A lone tryptophan sits among the basic and hydrophobic side chains of this helical binding site. The target was potassium intermediate/small conductance calcium-activated channel, subfamily N, member 4 (isoform CRA_b), and the binder an 85-residue minibinder. All structures and binding effects here were computed, not measured.

Target sequence: MGGELVTGLGALRRRKRLLEFNKAEKHVHNFMMDIHYAKEMKESAARLLQEAWMYYKHTRRKDSRAARRHQRKMLAAIHTFRQVRLKHRKLREQVNSMVDISKMHMILCDLQLGLSASHLALEKRIDGLAGKLDALTELLSTALQQQPPEPIQEAT

Starting binder: MDFFDFDDDDDDGGDDFAYHAARIFHRLFFGEDFDDEDFEFLSRFPPKARRRLVELASEFRNASSEEETVRILEKLLAIFREALS

Co-folded model of the target and the binder:
Amino acid sequence: MGGELVTGLGALRRRKRLLEFNKAEKHVHNFMMDIHYAKEMKESAARLLQEAWMYYKHTRRKDSRAARRHQRKMLAAIHTFRQVRLKHRKLREQVNSMVDISKMHMILCDLQLGLSASHLALEKRIDGLAGKLDALTELLSTALQQQPPEPIQEAT
Amino acid sequence: MDFFDFDDDDDDGGDDFAYHAARIFHRLFFGEDFDDEDFEFLSRFPPKARRRLVELASEFRNASSEEETVRILEKLLAIFREALS
């Protein structure tokens, strides 16, 4: 009757509890790494975008010295950004998954702007129709006041 | 959380446009929500340009070389320049 079976169940329960604890501990560790990686990614991307704009700005102003300085900073920021991305592959996968959300947000933006434009166009048409009705009403009121009313009280 | 530190030298309002443009692309890249100010700013772009921004964000995520990254940034800046005109 299974002393080995009882011992095997005990060992399996201990392994299951260890796996569950390690799983929870692994989730906390991965969460903390994801927070740090997300911050590093966002900071490096922001610096890269900022230096690209500064390079463009000084290129347009024909300030060659500043433009070259910001070009070098931009290239260094690209290098830093690529190193951060390679360093934390798990967060990179999460960012790629969030691309679909960003595409959905842009589609919703296009729909919202289109609906707002259509709504504005309809409002203008309604206002135009209301104005024509008011003008017609005023014209009728004026015409009725210019003619003395003759009572037409009985028409059979 | 604001990750950008643009110079407040005010010569033509270009830094204000640059800030909003960079913020939008940054939010698009990371899949963050847009607020009402972001939607108002995006209304300055024709729909084709807005779709191109989404495509560039995907290309930027998948860029495998420094040269490809620079080329994508040049395309991004061209879209923003066109919107300024």
């Amino acid at each position: 009757m299974g002393g080995e079976l009882v011992t095997g169940l005990g060992a399996l329960r201990r392994r299951k509890r260890l796996l569950e604890f390690n799983k929870a501990e692994k989730h906390v560790h991965n969460f903390m790494m994801d927070i740090h990686y997300a911050k590093e990614m966002k900071e490096s991307a922001a610096r890269l975008l900022q230096e690209a704009w500064m390079y463009y700005k000084h290129t347009r102003r024909k300030d060659s010295r500043a433009a070259r300085r910001h070009q070098r900073k931009m290239l260094a920021a690209i290098h830093t950004f690529r190193q951060v991305r390679l360093k934390h592959r798990k967060l990179r996968e999460q960012v790629n998954s969030m691309v679909d959300i960003s595409k959905m947000h842009m589609i919703l933006c296009d729909l919202q702007l289109g609906l707002s434009a259509s709504h504005l166009a309809l409002e203008k048409r309604i206002d135009g129709l209301a104005g024509k009705l008011d003008a017609l009403t005023e014209l009728l009121s004026t015409a009725l006041q210019q003619q003395p009313p003759e009572p037409i009280q009985e028409a059979t | 959380m604001d990750f950008f530190d643009f110079d407040d030298d005010d010569d033509d309002g270009g830094d204000d446009f640059a800030y909003h443009a960079a913020r939008i692309f940054h939010r698009l890249f990371f899949g963050e929500d847009f607020d009402d100010e972001d939607f108002e700013f995006l209304s300055r772009f024709p729909p084709k340009a807005r779709r191109r921004l989404v495509e560039l964000a995907s290309e930027f995520r998948n860029a495998s070389s420094e040269e490809e990254t620079v080329r994508i940034l040049e395309k991004l800046l061209a879209i923003f320049r066109e919107a300024l005109s």

Binder helices 1 and 4 initially met that tryptophan, target W53. Every mutation was in the binder, and each mutant was built on and compared with the baseline, the best design so far.

## Mutant 1

F to R at position 3, F to Y at 39 and F to M at 60 replaced rings touching target K42/E43/A46, C109 and L48/F81, respectively. Binding was expected to decrease relative to the baseline. No reliable pose emerged, though lost aromatic packing may have contributed.

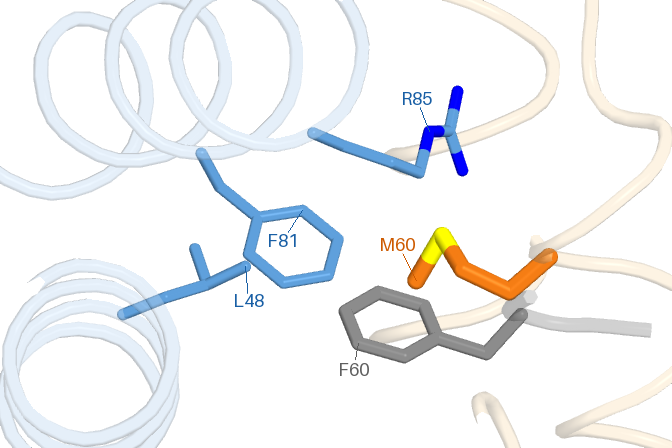
F to M at position 60, with the old side chain gray, the new one orange, and target L48, F81 and R85 blue. Dashes in these pictures mark polar contacts in a single prediction; the text follows the consensus of the predictions, so the two can differ.

## Mutant 2

G to E at position 14 came with R to N at 61 and S to P at 64. G14 had no steady partner, R61 touched target R85, V95, N96 and V99, and S64 had a backbone hydrogen bond with target R82. Predicted affinity improved greatly, and all three mutations entered the baseline.

E14 formed salt bridges with target R60 and R61, N61 had backbone hydrogen bonds with target R85 and R92, and P64 kept the R82 bond. Charge pairing and a stiffer loop could both have helped, but neither was isolated.

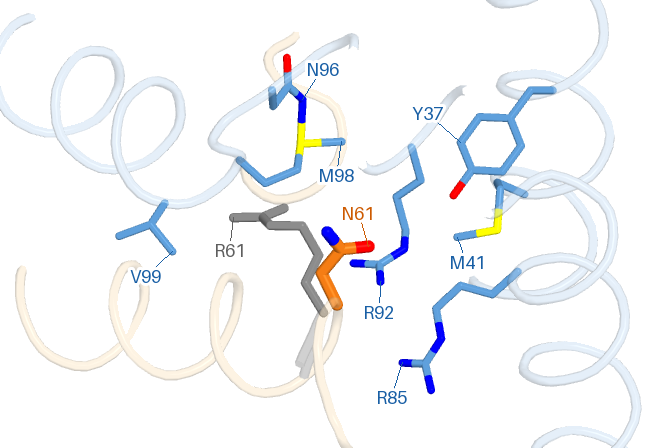
R to N at position 61, near target R85, R92, N96 and V99.

## Mutant 3

This mutant combined F to Y at position 4, D to E at 9 and R to K at 50. F4 lay against target A46 and L49, D9 grazed K57, and R50 touched M106 and paired with D110. Its predicted binding was judged far worse. Although the mutations were conservative, the binder could not be placed reliably, leaving the cause open.

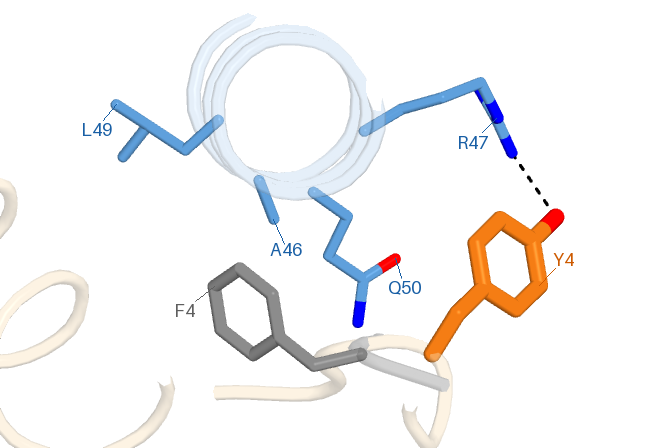
F to Y at position 4, near target A46, R47, L49 and Q50.

## Mutant 4

N to P at position 62 replaced a helix 3 residue hydrogen-bonded to target R92. Binding was expected to fall sharply. There was no dependable pose; proline, which lacks a backbone NH, may have distorted the helix end.

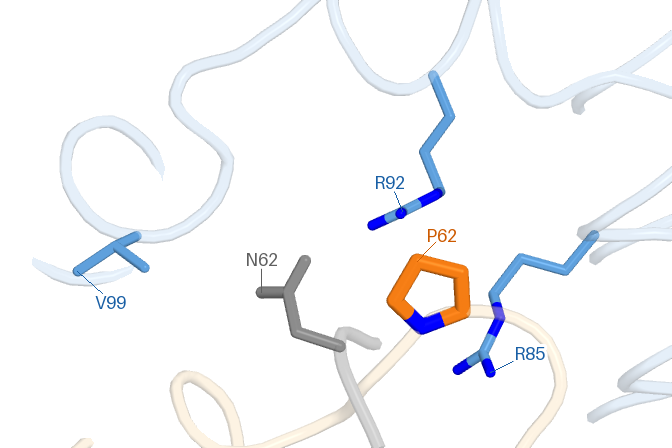
N to P at position 62, overlaid on the baseline pose near target R85, R92 and V99.

## Mutant 5

L to M at position 77 changed a helix 4 residue resting on target W53 and Y56. Modelled affinity improved, and M77 was carried forward. It also reached target A52, while binder V70 and L73 gained target M74. The flexible, unbranched methionine probably fitted this hydrophobic patch better.

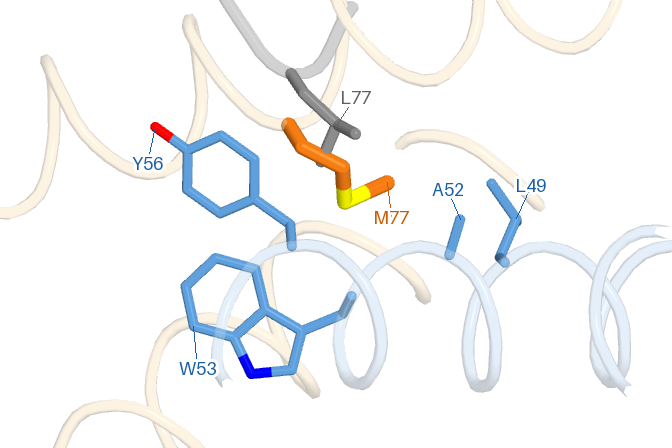
L to M at position 77, near target A52, W53 and Y56.

## Mutant 6

H to Y at position 26 accompanied F to Y at 30 and A to D at 63. The old rings covered the target helix between M41 and L49, with H26 hydrogen-bonded to the K42 backbone; A63 had a backbone bond with target R82. Predicted binding was judged about equivalent, and the baseline stayed. The tyrosines kept some packing, D63 brushed target R85, and binder F34 gained target C109, perhaps offsetting the losses.

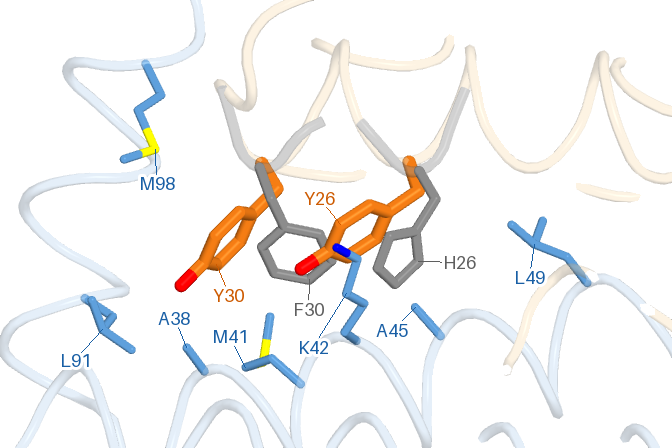
H to Y at position 26 and F to Y at 30, near target M41, K42 and A45.

## Mutant 7

The mutations were D to Y at position 5, R to W at 50 and N to H at 61. The old residues contacted target Q50, M106/D110 and R85/N96/V99, respectively. Binding was expected to weaken. Y5 and H61 kept their backbone bonds, H61 adding target R89, while W50 lay on target C109. Losing the D110 salt bridge may have contributed.

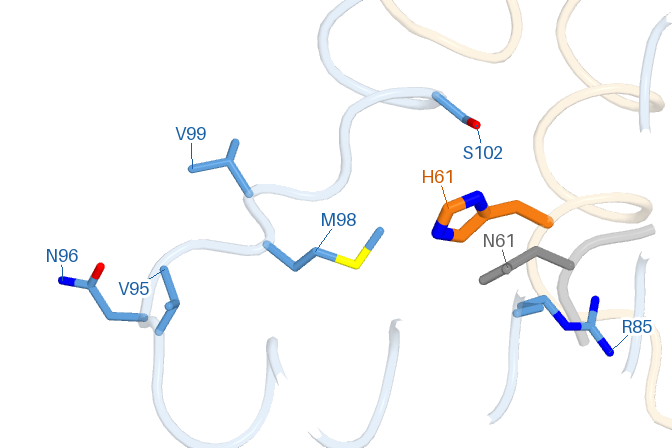
N to H at position 61, near target R85, N96 and V99.

## Mutant 8

L to D at position 28 joined E to Q at 32 and E to V at 74. L28 touched target S102 and M106, E32 paired with target K42, and E74 had no steady partner. Computed affinity was greatly reduced. The binder sat differently, with none of the new residues in steady contact. Charging a packing residue and neutralizing a salt bridge were both plausible causes.

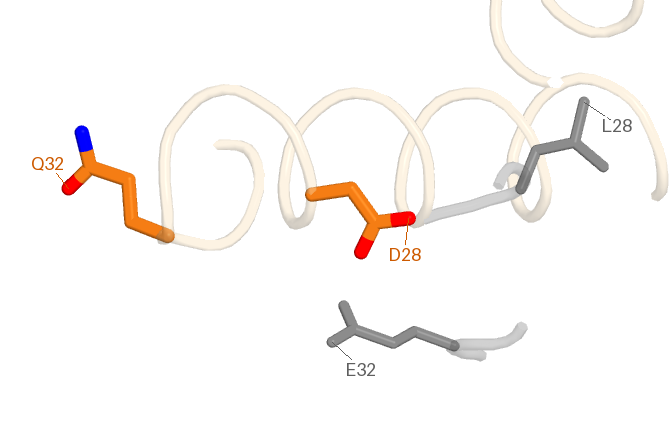
L to D at position 28 and E to Q at 32, with the old binder overlaid on the mutant's pose and no target residue close enough to draw.

## Mutant 9

T to I at position 69 altered a residue lying against target I78. Binding was predicted to be about equivalent, so T69 stayed. I69 touched target I78 and R82, but binder E66 lost its hydrogen bond to target H79, possibly an even trade.

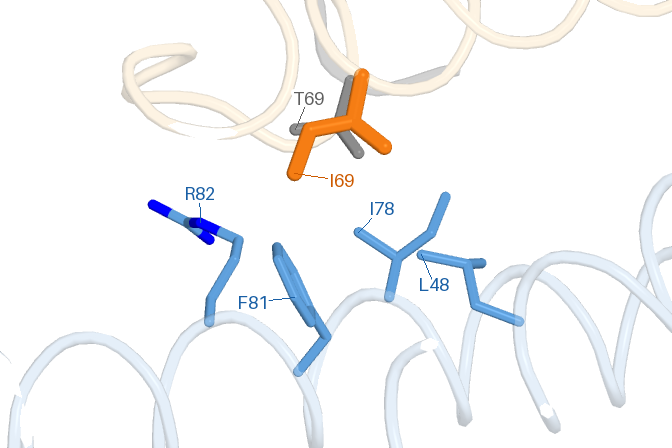
T to I at position 69, near target I78, F81 and R82.

## Mutant 10

This mutant carried F to Y at position 6, D to S at 8 and H to K at 26. F6 touched target Q50, W53 and M54, D8 had no steady partner, and H26 covered target K42, A45, A46 and L49. Binding was expected to drop steeply. Y6 and K26 only grazed the target. Since tyrosine had been tolerated in mutant 6, position 26 may need a ring.

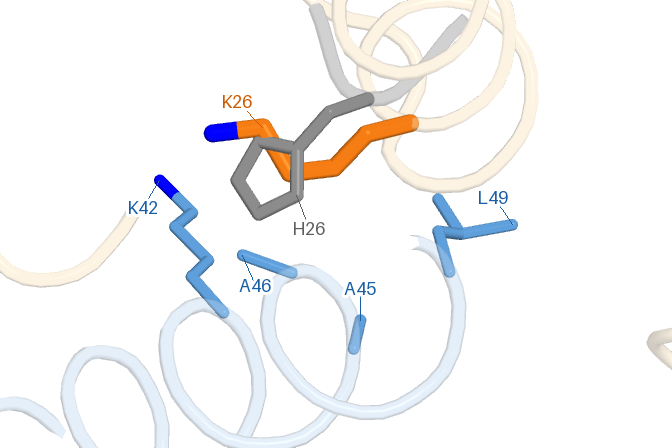
H to K at position 26, near target K42, A45, A46 and L49.

## Mutant 11

L to Y at position 73 changed a residue nestled among target L48, A52, M74 and I78. Predicted affinity was much reduced. No trustworthy pose resulted; tyrosine was probably too bulky or polar for this hydrophobic pocket.

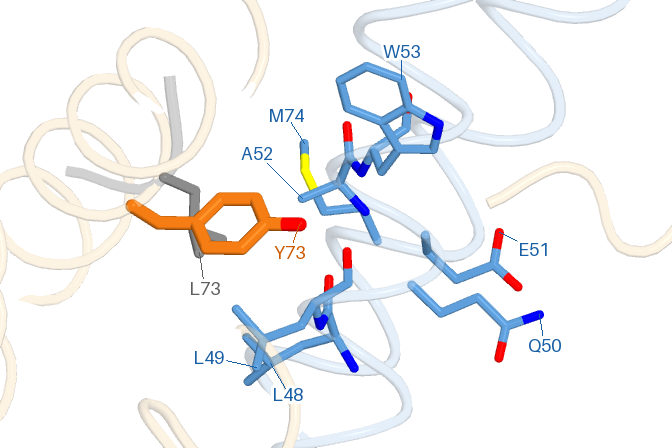
L to Y at position 73, overlaid on the baseline pose near target L48, A52 and M74.

## Mutant 12

R to K at position 50 came with A to I at 63 and L to F at 76. R50 paired with target D110, A63 bonded with target R82, and L76 skimmed target L49. Modelled binding was judged far worse. With the pose uncertain, crowding by the larger side chains was only a guess.

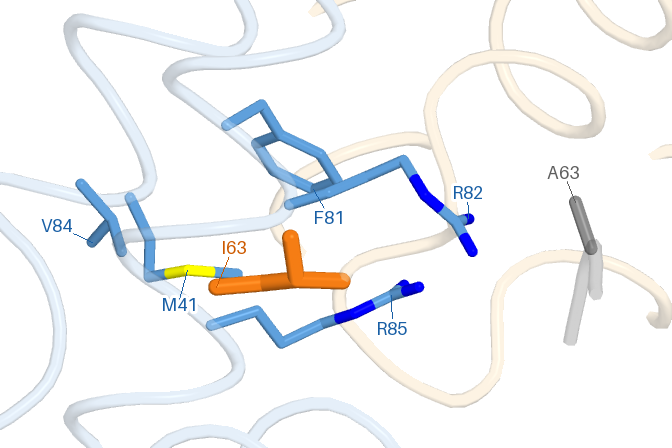
A to I at position 63, overlaid on the baseline pose near target F81, R82 and R85.

## Mutant 13

E to V at position 14 replaced the salt-bridge partner of target R61. Binding was expected to decrease. V14 made no steady contact, suggesting that the acid had been useful beside this basic patch.

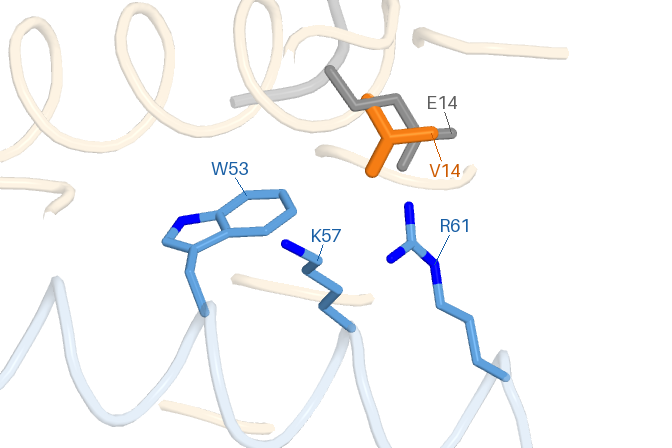
E to V at position 14, near target W53, K57 and R61.

## Mutant 14

D to N at position 8 accompanied F to G at 25 and L to E at 28. D8 lacked a steady partner, F25 rested on target L49, and L28 on target S102 and M106. Computed affinity fell greatly. No pose was reliable; glycine may have loosened helix 1, and an acid again replaced a packing leucine.

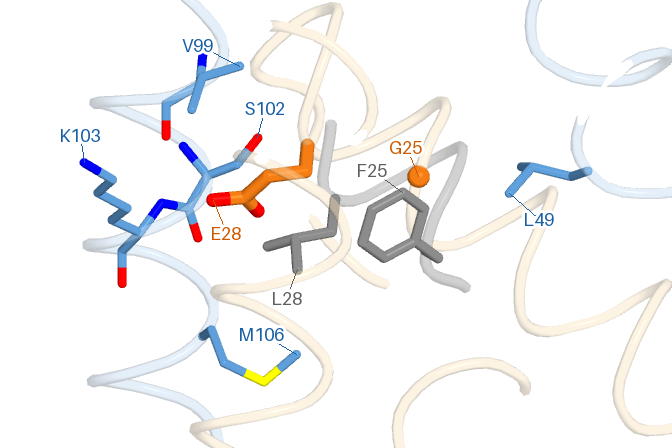
L to E at position 28 and F to G at 25, overlaid on the baseline pose near target L49, S102 and M106.

## Mutant 15

The mutations were D to G at position 8, D to A at 15 and E to D at 66. D8 had no steady contact, D15 bonded with target W53 and K57, and E66 touched target I78 and H79. Predicted binding was judged much worse. The pose shifted, A15 lost contact, and D66 met target L75 and R82. Losing the polar anchor at 15 may have mattered.

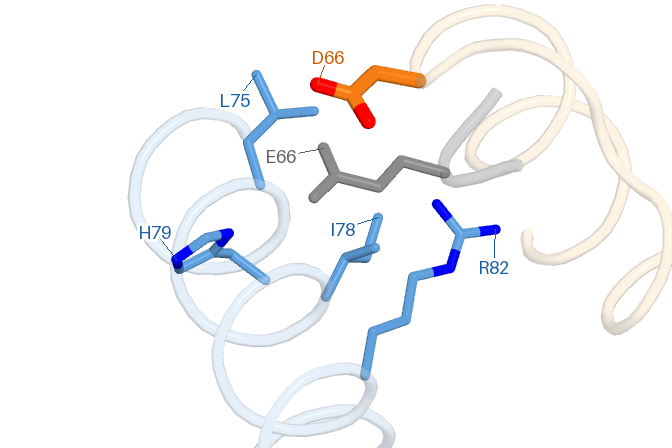
E to D at position 66, near target L75, I78, H79 and R82.

## Mutant 16

R to A at position 50 joined N to A at 62 and A to R at 63. R50 contacted target M106 and D110, N62 now had no steady partner, and A63 bonded with target R82. Binding was expected to decline sharply. No dependable pose emerged, but a lost salt bridge or repulsion from target arginines could have contributed.

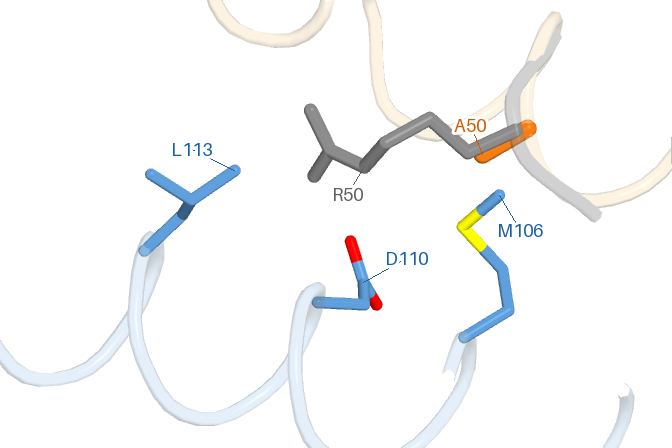
R to A at position 50, overlaid on the baseline pose near target M106, D110 and L113.

## Mutant 17

This mutant combined F to L at position 4, N to H at 62 and F to L at 80. F4 touched target A46 and L49, N62 nothing steadily, and F80 target W53. Modelled affinity was greatly reduced. H62 grazed target R85 and K103, and neither leucine held contact, perhaps lacking the rings' reach.

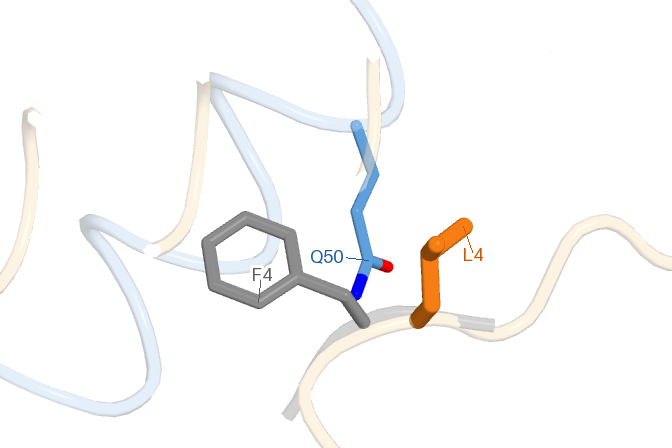
F to L at position 4, with the old binder overlaid on the mutant's pose near target Q50.

## Mutant 18

F to Y at positions 3 and 29 came with A to E at 78. F3 touched target K42, E43 and A46, F29 touched target F81, V95 and V99, and A78 brushed target Y56. Predicted binding was judged better, and all three were kept.

Y3 stayed on target K42 and E43, Y29 retained target F81 and hydrogen-bonded to R85, and E78 hydrogen-bonded to target Y56. Polar bonds bordering the hydrophobic contacts probably helped, though no mutation was tested alone.

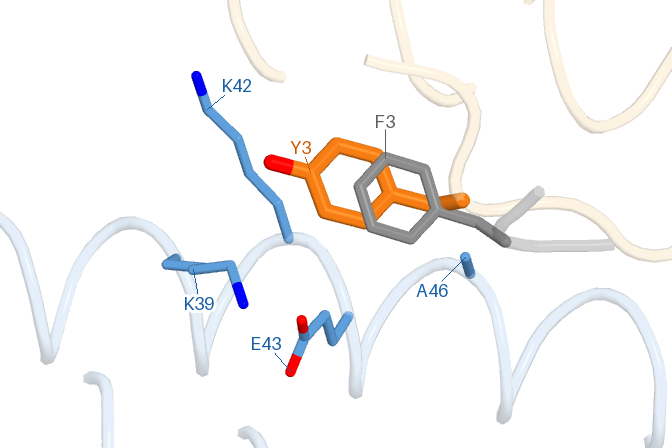
F to Y at position 3, near target K39, K42, E43 and A46.

## What the predictions favored

Mutant 18 was the best design, predicted to bind far better than the start. It carried Y3, E14, Y29, N61, P64, M77 and E78.

Final binder: MDYFDFDDDDDDGEDDFAYHAARIFHRLYFGEDFDDEDFEFLSRFPPKARRRLVELASEFNNAPSEEETVRILEKLMEIFREALS

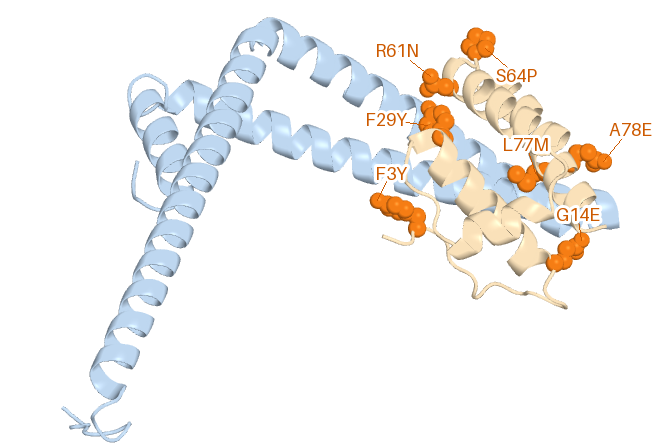
The final complex, with the target pale blue, the binder pale orange and mutated side chains as orange spheres.

The predictions favored a hydrophobic center, with leucine at binder position 73 and methionine at 77 beside target A52 and W53. Rings at 4, 25, 26 and 30 covered the target helix from M41 to Q50, and rings at 29 and 60 met target F81. Around these, acids at 14, 15 and 32 paired with target R60/R61, K57 and K42, while backbone bonds from binder 61, 63 and 64 held target R82 and R85.

Single mutations argued against proline at 62, tyrosine at 73 and valine at 14. Combined mutations argued, less firmly, against removing interface rings, placing acids at 28 or replacing binder R50, although neither 28 nor 50 made steady contact in the final model.